# Nanobody recognition of a CdiA tRNA nuclease domain

The target was a bacterial tRNA nuclease CdiA C-terminal domain-containing protein.

Target sequence: MRKDMGMIADWWYEDQGSLLELHTGYRNNIKMYLPDFTILTNEGEYEFEETKGWFPPKDYTKIKLALEQYDNPITLIFANLTNCKSNRPQYNRAMRLKPHLETKGGRLILDAGKSIFKPIQFMFEY

Starting nanobody binder, numbered sequentially along the chain: DVQLQESGGGLVQAGGSLRLSCAASGSSFRPIAQGWWRQAPGKEREFVARITSRGRTTLADSVKGRFTISIDSAENTLALQMNRLKPEDTAVYYCFALLRPRYWGQGTQVTVSS

Backbone model:
Amino acid sequence: MRKDMGMIADWWYEDQGSLLELHTGYRNNIKMYLPDFTILTNEGEYEFEETKGWFPPKDYTKIKLALEQYDNPITLIFANLTNCKSNRPQYNRAMRLKPHLETKGGRLILDAGKSIFKPIQFMFEY
Amino acid sequence: DVQLQESGGGLVQAGGSLRLSCAASGSSFRPIAQGWWRQAPGKEREFVARITSRGRTTLADSVKGRFTISIDSAENTLALQMNRLKPEDTAVYYCFALLRPRYWGQGTQVTVSS
Repeated sequence: MRKDMGMIADWWYEDQGSLLELHTGYRNNIKMYLPDFTILTNEGEYEFEETKGWFPPKDYTKIKLALEQYDNPITLIFANLTNCKSNRPQYNRAMRLKPHLETKGGRLILDAGKSIFKPIQFMFEY
Repeated sequence: DVQLQESGGGLVQAGGSLRLSCAASGSSFRPIAQGWWRQAPGKEREFVARITSRGRTTLADSVKGRFTISIDSAENTLALQMNRLKPEDTAVYYCFALLRPRYWGQGTQVTVSS
């Protein structure tokens, strides 16, 4: 199945060189977004991964703005986000973001512990 | 390493125009984004404009409609066209590249007189 080894050139945790300025709307307000992981692909392009245990509306807005204002793919990763009553608001919010992630070449991973895709965070677990 | 060098600053009358340029030296220049910040005397540095490699632009509200940011891909040169300049546009203008690490130019003075 898919492995991260040999599929990327390099990666960094909380790379300050990837600190993104996001414009939140009128009045020149700027929000800062530091991706959890920055990935350099073998093609020399940058991609980001964002891991979440809690996904409130403000985090949805942040990622949506990043997708709107930058070219780079973002993959949004949950360890285990299921569509149950207790998770329903976060699950629906993540699913609403999914097409925006995919349009830029990213993906939504709801179950990273069981996914065939291994995010950077899980690449070094044995 | 990458070095960034601004040019095109100077003194201009209110209502006038200037064009700033930012040249990059160094190999493999492929930033996530590049753009301009400015700092007026006694004030905090403020965002002016940003452009991505695919041409997506973002401008501060204070300069929308007056400033245009562009990249000359043949010359690998970032430009800022500043029209209808106002005295409040007076500042040192810094180019930046969001690259690893983040790079800044030395700044170029823009002065707009009444």

All structures and binding outcomes here were computer predictions, and none was measured.

## The CDR1 loop

The first mutant carried F29N, at a CDR1 phenylalanine that had no steady hold on the target. The substitution was predicted to boost binding greatly, and the mutant became the running best. N29 settled against target L40 and G44, while binder R30 formed a backbone hydrogen bond with G44 and binder I32 reached target N72. Binder R102 lost a hydrogen bond to the target's L19 backbone. The smaller side chain probably let CDR1 seat more closely.

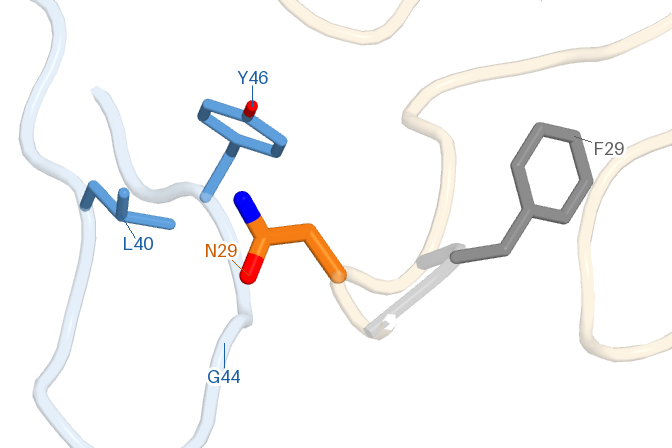
F29N near target L40, G44 and Y46, with the old binder laid onto the new pose; the old side chain is gray, the new one orange and target residues blue. These views use one predicted model apiece and draw its polar contacts as dashes; the text goes by what most predictions agree on, which may be fewer bonds.

N29T+I32D changed that asparagine along with an isoleucine nestled among target Y46, F48, Y70 and N72. This mutant ranked lower and was dropped. The binder took a different pose, in which T29 had no lasting contact and D32 lay against target W12 and Y46, hydrogen-bonding to the latter. A carboxylate would be costly to bury among aromatic rings, but either substitution could have been responsible.

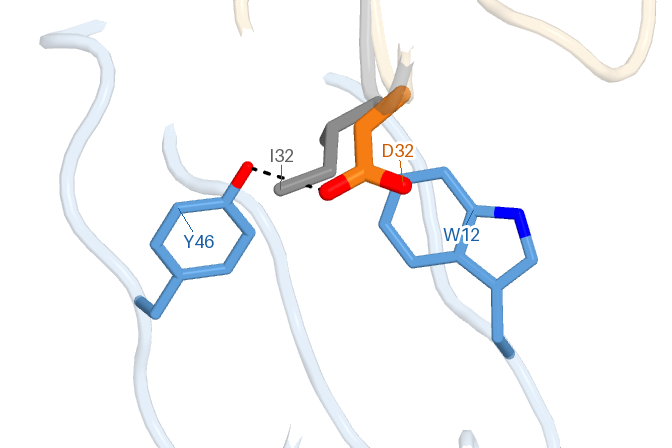
I32D with target W12 and Y46, the old binder laid onto the new pose.

## Arginines across the loops

R54K altered a CDR2 arginine that rested on target D71 and hydrogen-bonded to it through the backbone. Predicted binding was essentially unchanged, so the running best stood. Lysine kept both interactions, suggesting that another long, positive side chain could serve beside this aspartate.

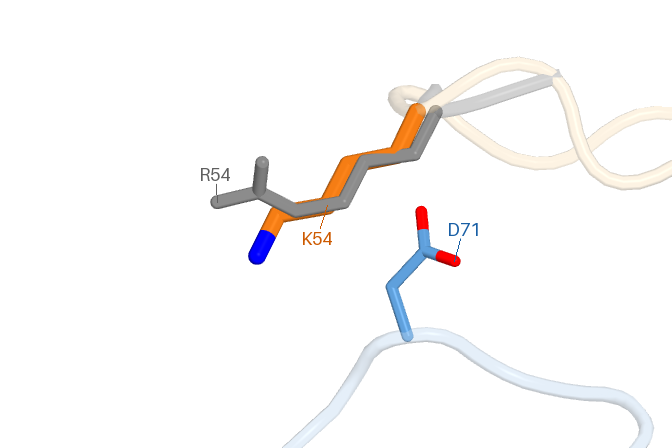
R54K beside target D71.

In CDR3, L99Y+R102S replaced a leucine whose backbone hydrogen-bonded to target Y46 and an arginine that formed a salt bridge with target E21. The pair was predicted to impair binding severely and was discarded. Y99 retained the backbone bond, but S102 made no steady contact, and binder I32 parted from target N72. The missing salt bridge was a plausible cause, although the bulkier tyrosine may have contributed.

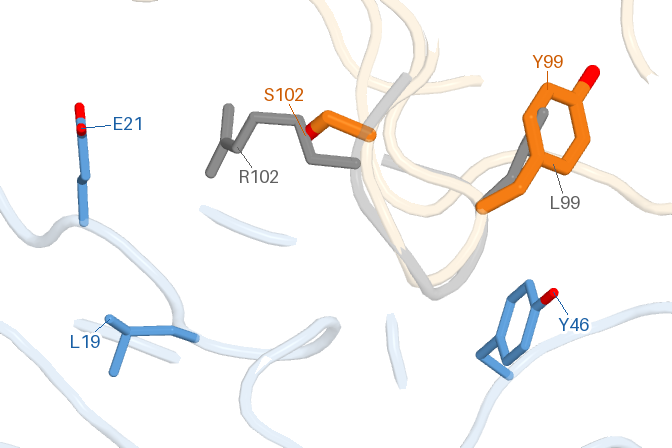
L99Y and R102S with target L19, E21 and Y46.

R30S+P101A came next. Binder R30 had lain along target E45 in a salt bridge, with its backbone bonded to G44, whereas binder P101 only grazed target G17. By the score, the mutant was far inferior to the running best. S30 preserved the backbone bond but lost E45, and A101 remained marginal. Binder N29 also left target L40, and binder R100 lay less closely against target D15. Shortening the arginine may have loosened CDR1, but removing proline could equally have made CDR3 too flexible.

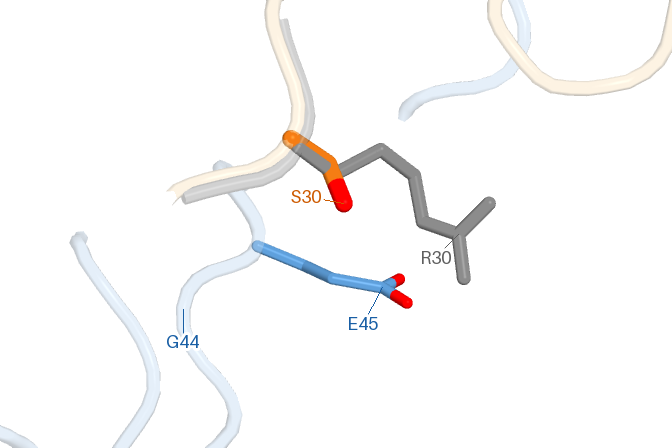
R30S beside target G44 and E45.

## Contacts around target L40, Y70 and W12

N29Y put an aromatic ring in place of the asparagine touching target L40 and G44. It was predicted to diminish binding, and asparagine stayed. Y29 reached L40 but not G44, and a new hydrogen bond from binder R50 to the target's E21 backbone did not compensate. As with the original phenylalanine, the ring seemed too large for a close fit.

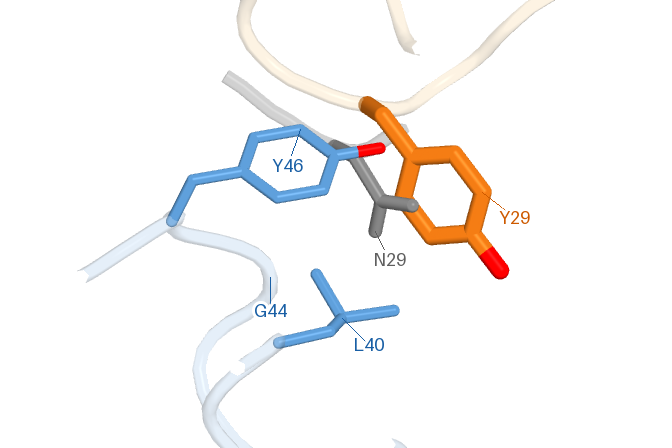
N29Y near target L40, G44 and Y46.

R50H changed a CDR2 arginine that hydrogen-bonded to target H23 and Q69 and leaned on Y70. The mutant ranked below the running best. H50 still met Y70 and bonded to the Q69 backbone, but the bond to H23 disappeared. So did the contacts of binder N29 with target L40 and binder S53 with target D71. Histidine probably lacked the reach and the multiple donors that let arginine span this polar patch.

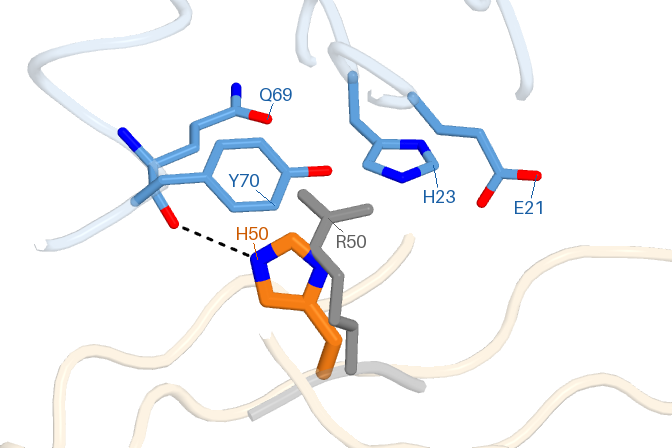
R50H among target E21, H23, Q69 and Y70.

T52S+R100V involved two loops. Binder T52 had touched target Y70 and hydrogen-bonded to D71, while binder R100 had lain against target W12 and Y46 and formed a salt bridge with D15. The combination was predicted to improve binding and became the running best. S52 kept the hydrogen bond and the Y70 contact. V100 gave up D15 but fitted against W12, G17 and Y46. Elsewhere, framework F47 gained contact with target I30, and binder S53 lost its backbone bond to D71. A compact hydrophobic residue may have suited the aromatic surface better than arginine did, though neither substitution was tested alone.

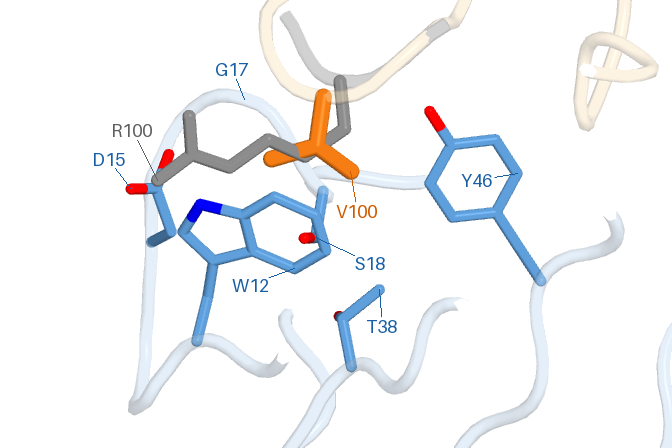
R100V with target W12, D15, G17, S18, T38 and Y46.

## CDR1 and CDR2 side chains

R30K exchanged the arginine paired with target E45 for another basic residue. The mutant ranked about level with the running best and was not adopted. K30 held the backbone bond to target G44 and still lay along E45, without the salt bridge. A long, positive side chain thus appeared sufficient even without that particular ion pair.

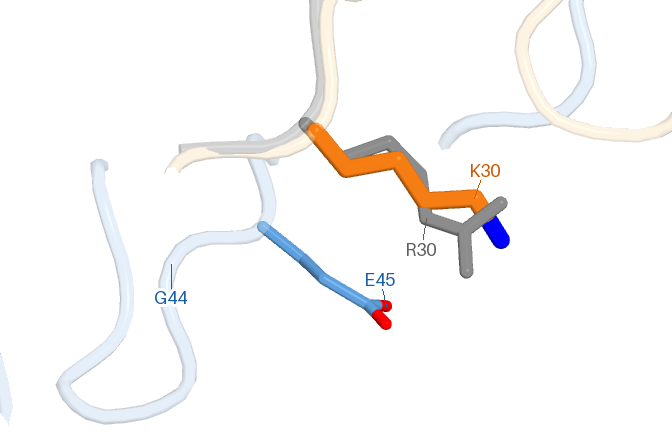
R30K beside target G44 and E45.

N29Q+S52H enlarged both the asparagine at target L40 and G44 and the serine at target Y70 and D71. The result was far inferior by the score, and the pair was rejected. The binder could not be placed reliably, leaving no new contacts to interpret. Crowding at either site was possible, but the two effects could not be separated.

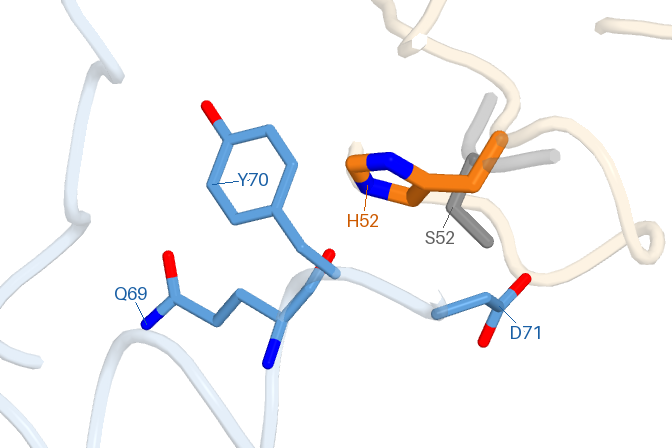
S52H near target Q69, Y70 and D71.

I32Y returned to the isoleucine among target Y46, F48, Y70 and N72. Tyrosine was predicted to diminish binding sharply and was not kept. Y32 retained the aromatic neighbors, left N72, extended to target S18 and L20, and hydrogen-bonded to the G17 backbone. Meanwhile binder F47, V100 and R102 lost their respective contacts with target I30, G17 and E21. The large ring apparently made its own contacts at the expense of the surrounding fit.

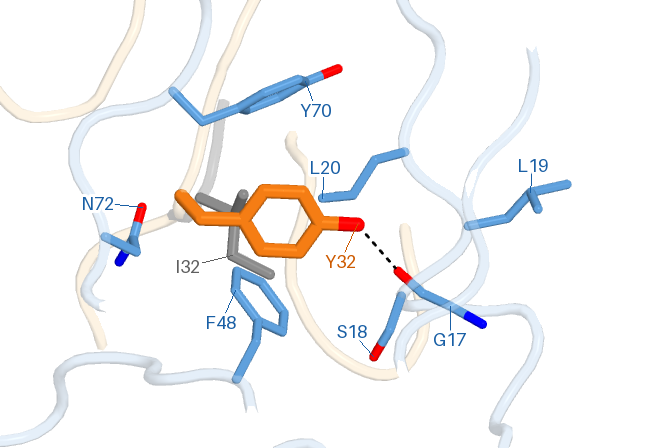
I32Y among target G17, S18, L19, L20, F48, Y70 and N72.

R54S shortened the arginine resting on target D71. This mutant ranked far lower and was set aside. No dependable binding pose emerged. Serine could in principle have made the same backbone bond, so the earlier tolerance of lysine pointed to a need for length, positive charge or both.

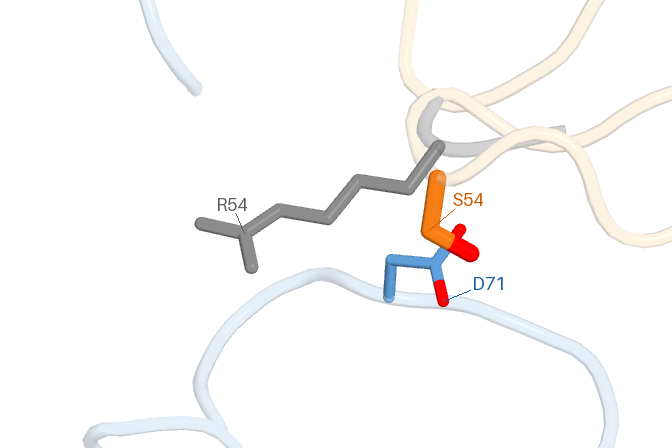
R54S near target D71, the mutant laid onto the earlier design's pose.

R54K was then tried at the same D71 contact, now with S52 and V100 in the binder. Again the predictions showed little difference, and arginine remained. K54 preserved the side-chain contact and the backbone bond, although binder F47 slipped from target I30. Lysine once more seemed an adequate stand-in.

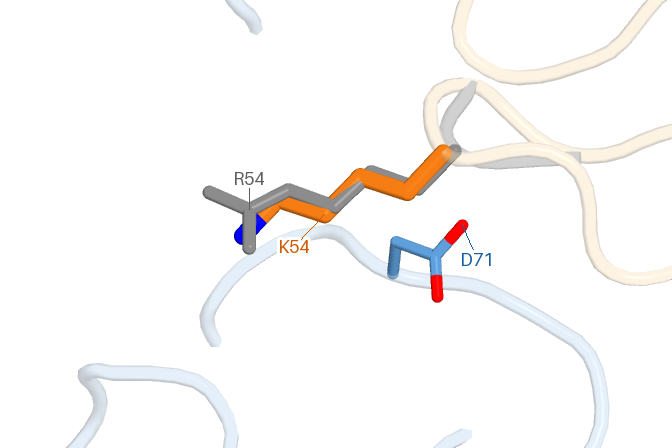
R54K with target D71.

## Around target G17, Y70 and D71

P101Q replaced the CDR3 proline that only brushed target G17. The substitution was predicted to impair binding, so proline was retained. Q101 was just as peripheral. Binder V100 traded its G17 contact for a backbone hydrogen bond with target S18, and binder R54 gained a salt bridge with target E45. These contacts did not explain the decline; proline may have mattered by shaping the loop.

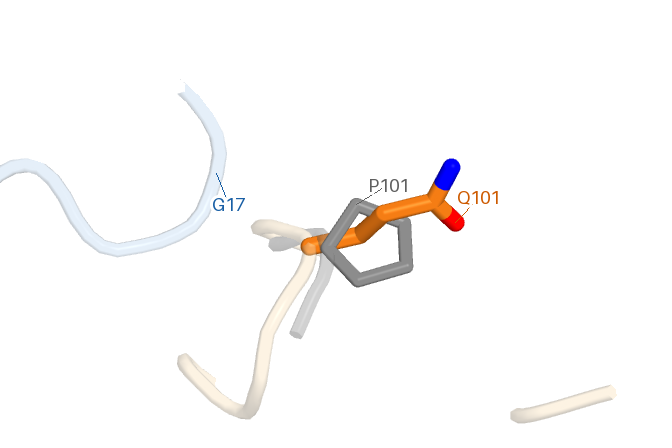
P101Q near target G17.

I32P introduced proline where isoleucine met target Y46, F48, Y70 and N72. The mutant fell far below the running best in the ranking, and its position on the target was uncertain. Proline has less reach and restricts the backbone, so it probably both underfilled the site and distorted CDR1.

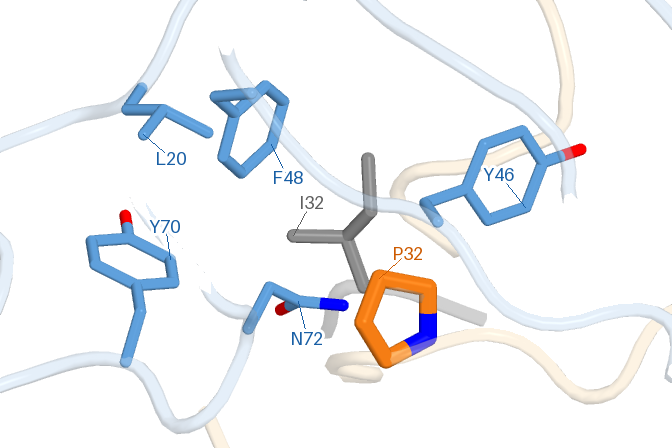
I32P near target L20, Y46, F48, Y70 and N72, the mutant laid onto the earlier design's pose.

S53H altered a CDR2 serine at the fringe of target D71 and N72. It was inferior by the score and was dropped. H53 made fuller contact with D71, but binder R30 no longer lay closely along target E45. The added bulk may have shifted the neighboring CDR1 loop.

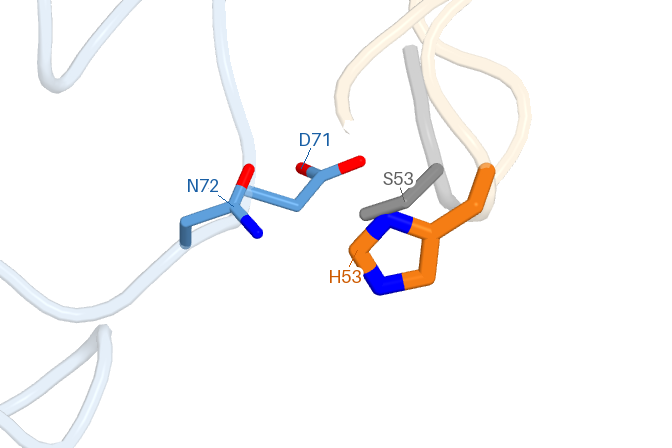
S53H beside target D71 and N72.

R56T changed a CDR2 arginine that touched target Q69 and formed a salt bridge with D71, while also lying near the positively charged target K104. Threonine was predicted to boost binding, and this mutant became the running best. T56 kept Q69 and hydrogen-bonded to D71 through both side chain and backbone. Binder G55 added a backbone bond to D71 and binder R54 paired with target E45, though binder F47 lost target I30. Relief of charge repulsion and a closer wrap around D71 probably outweighed the lost salt bridge.

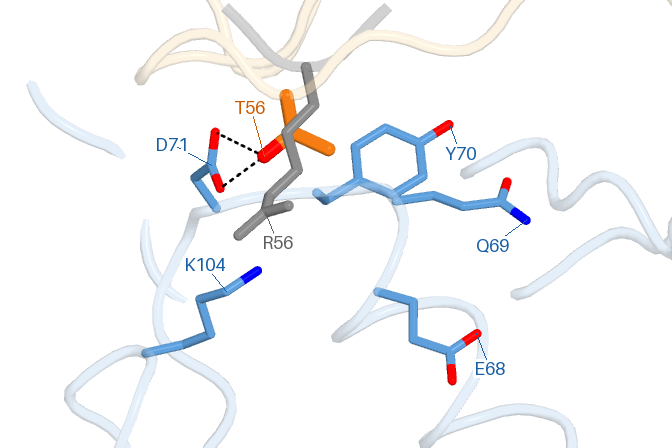
R56T with target E68, Q69, Y70, D71 and K104.

T58S+V100N replaced a CDR2 threonine touching target H23 and the valine against target W12 and Y46. Together they were predicted to impair binding greatly and were not carried forward. S58 lost its hold on H23. N100 kept the aromatic contacts, touched target G17 and hydrogen-bonded to S18, while framework D61 moved against target N28. Losing threonine's methyl group or placing a polar amide on an aromatic surface could each have accounted for the decline.

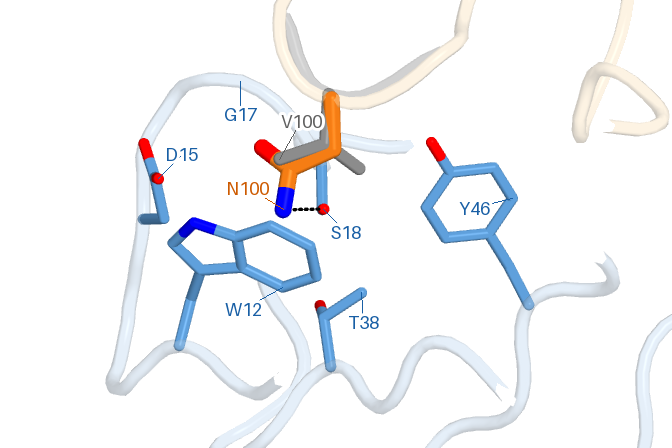
V100N with target W12, D15, G17, S18, T38 and Y46.

## What the target wants

The best design overall carried F29N+T52S+R56T+R100V. It ranked far higher than the starting nanobody, and its interface was predicted with confidence.

Final sequence: DVQLQESGGGLVQAGGSLRLSCAASGSSNRPIAQGWWRQAPGKEREFVARISSRGTTTLADSVKGRFTISIDSAENTLALQMNRLKPEDTAVYYCFALLVPRYWGQGTQVTVSS

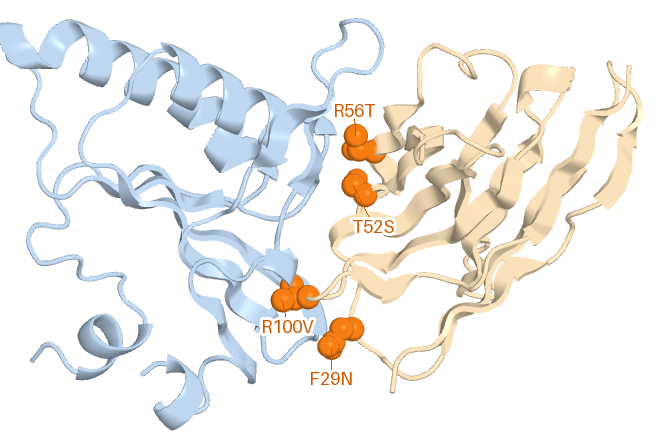
The final complex, with the target pale blue, the binder pale orange and the side chains that differ from the start as orange spheres.

In CDR1, the predictions favored asparagine at binder position 29 against target L40 and G44, and arginine or lysine at 30 beside target E45. Position 32 did best with isoleucine, a medium-sized hydrophobic residue, among target Y46, F48 and Y70.

In CDR2, they favored R50 reaching across target H23, Q69 and Y70, and a long, basic residue at 54. Small residues at 52, 53, 55 and 56 surrounded target D71, which accepted hydrogen bonds from their side chains or backbone at all but 53. In CDR3, the preferred arrangement had the L99 backbone bonded to target Y46, V100 against target W12 and Y46, proline at 101, and R102 paired with target E21. Support for S52, T58, L99, V100 and R102 came only from combined substitutions.

The predictions argued against aromatic bulk at binder positions 29, 32 and 53, proline at 32, histidine at 50, serine at 54 and, by inference, a positive charge at 56 near target K104. New contacts from a larger side chain tended not to help when they cost neighboring residues their own.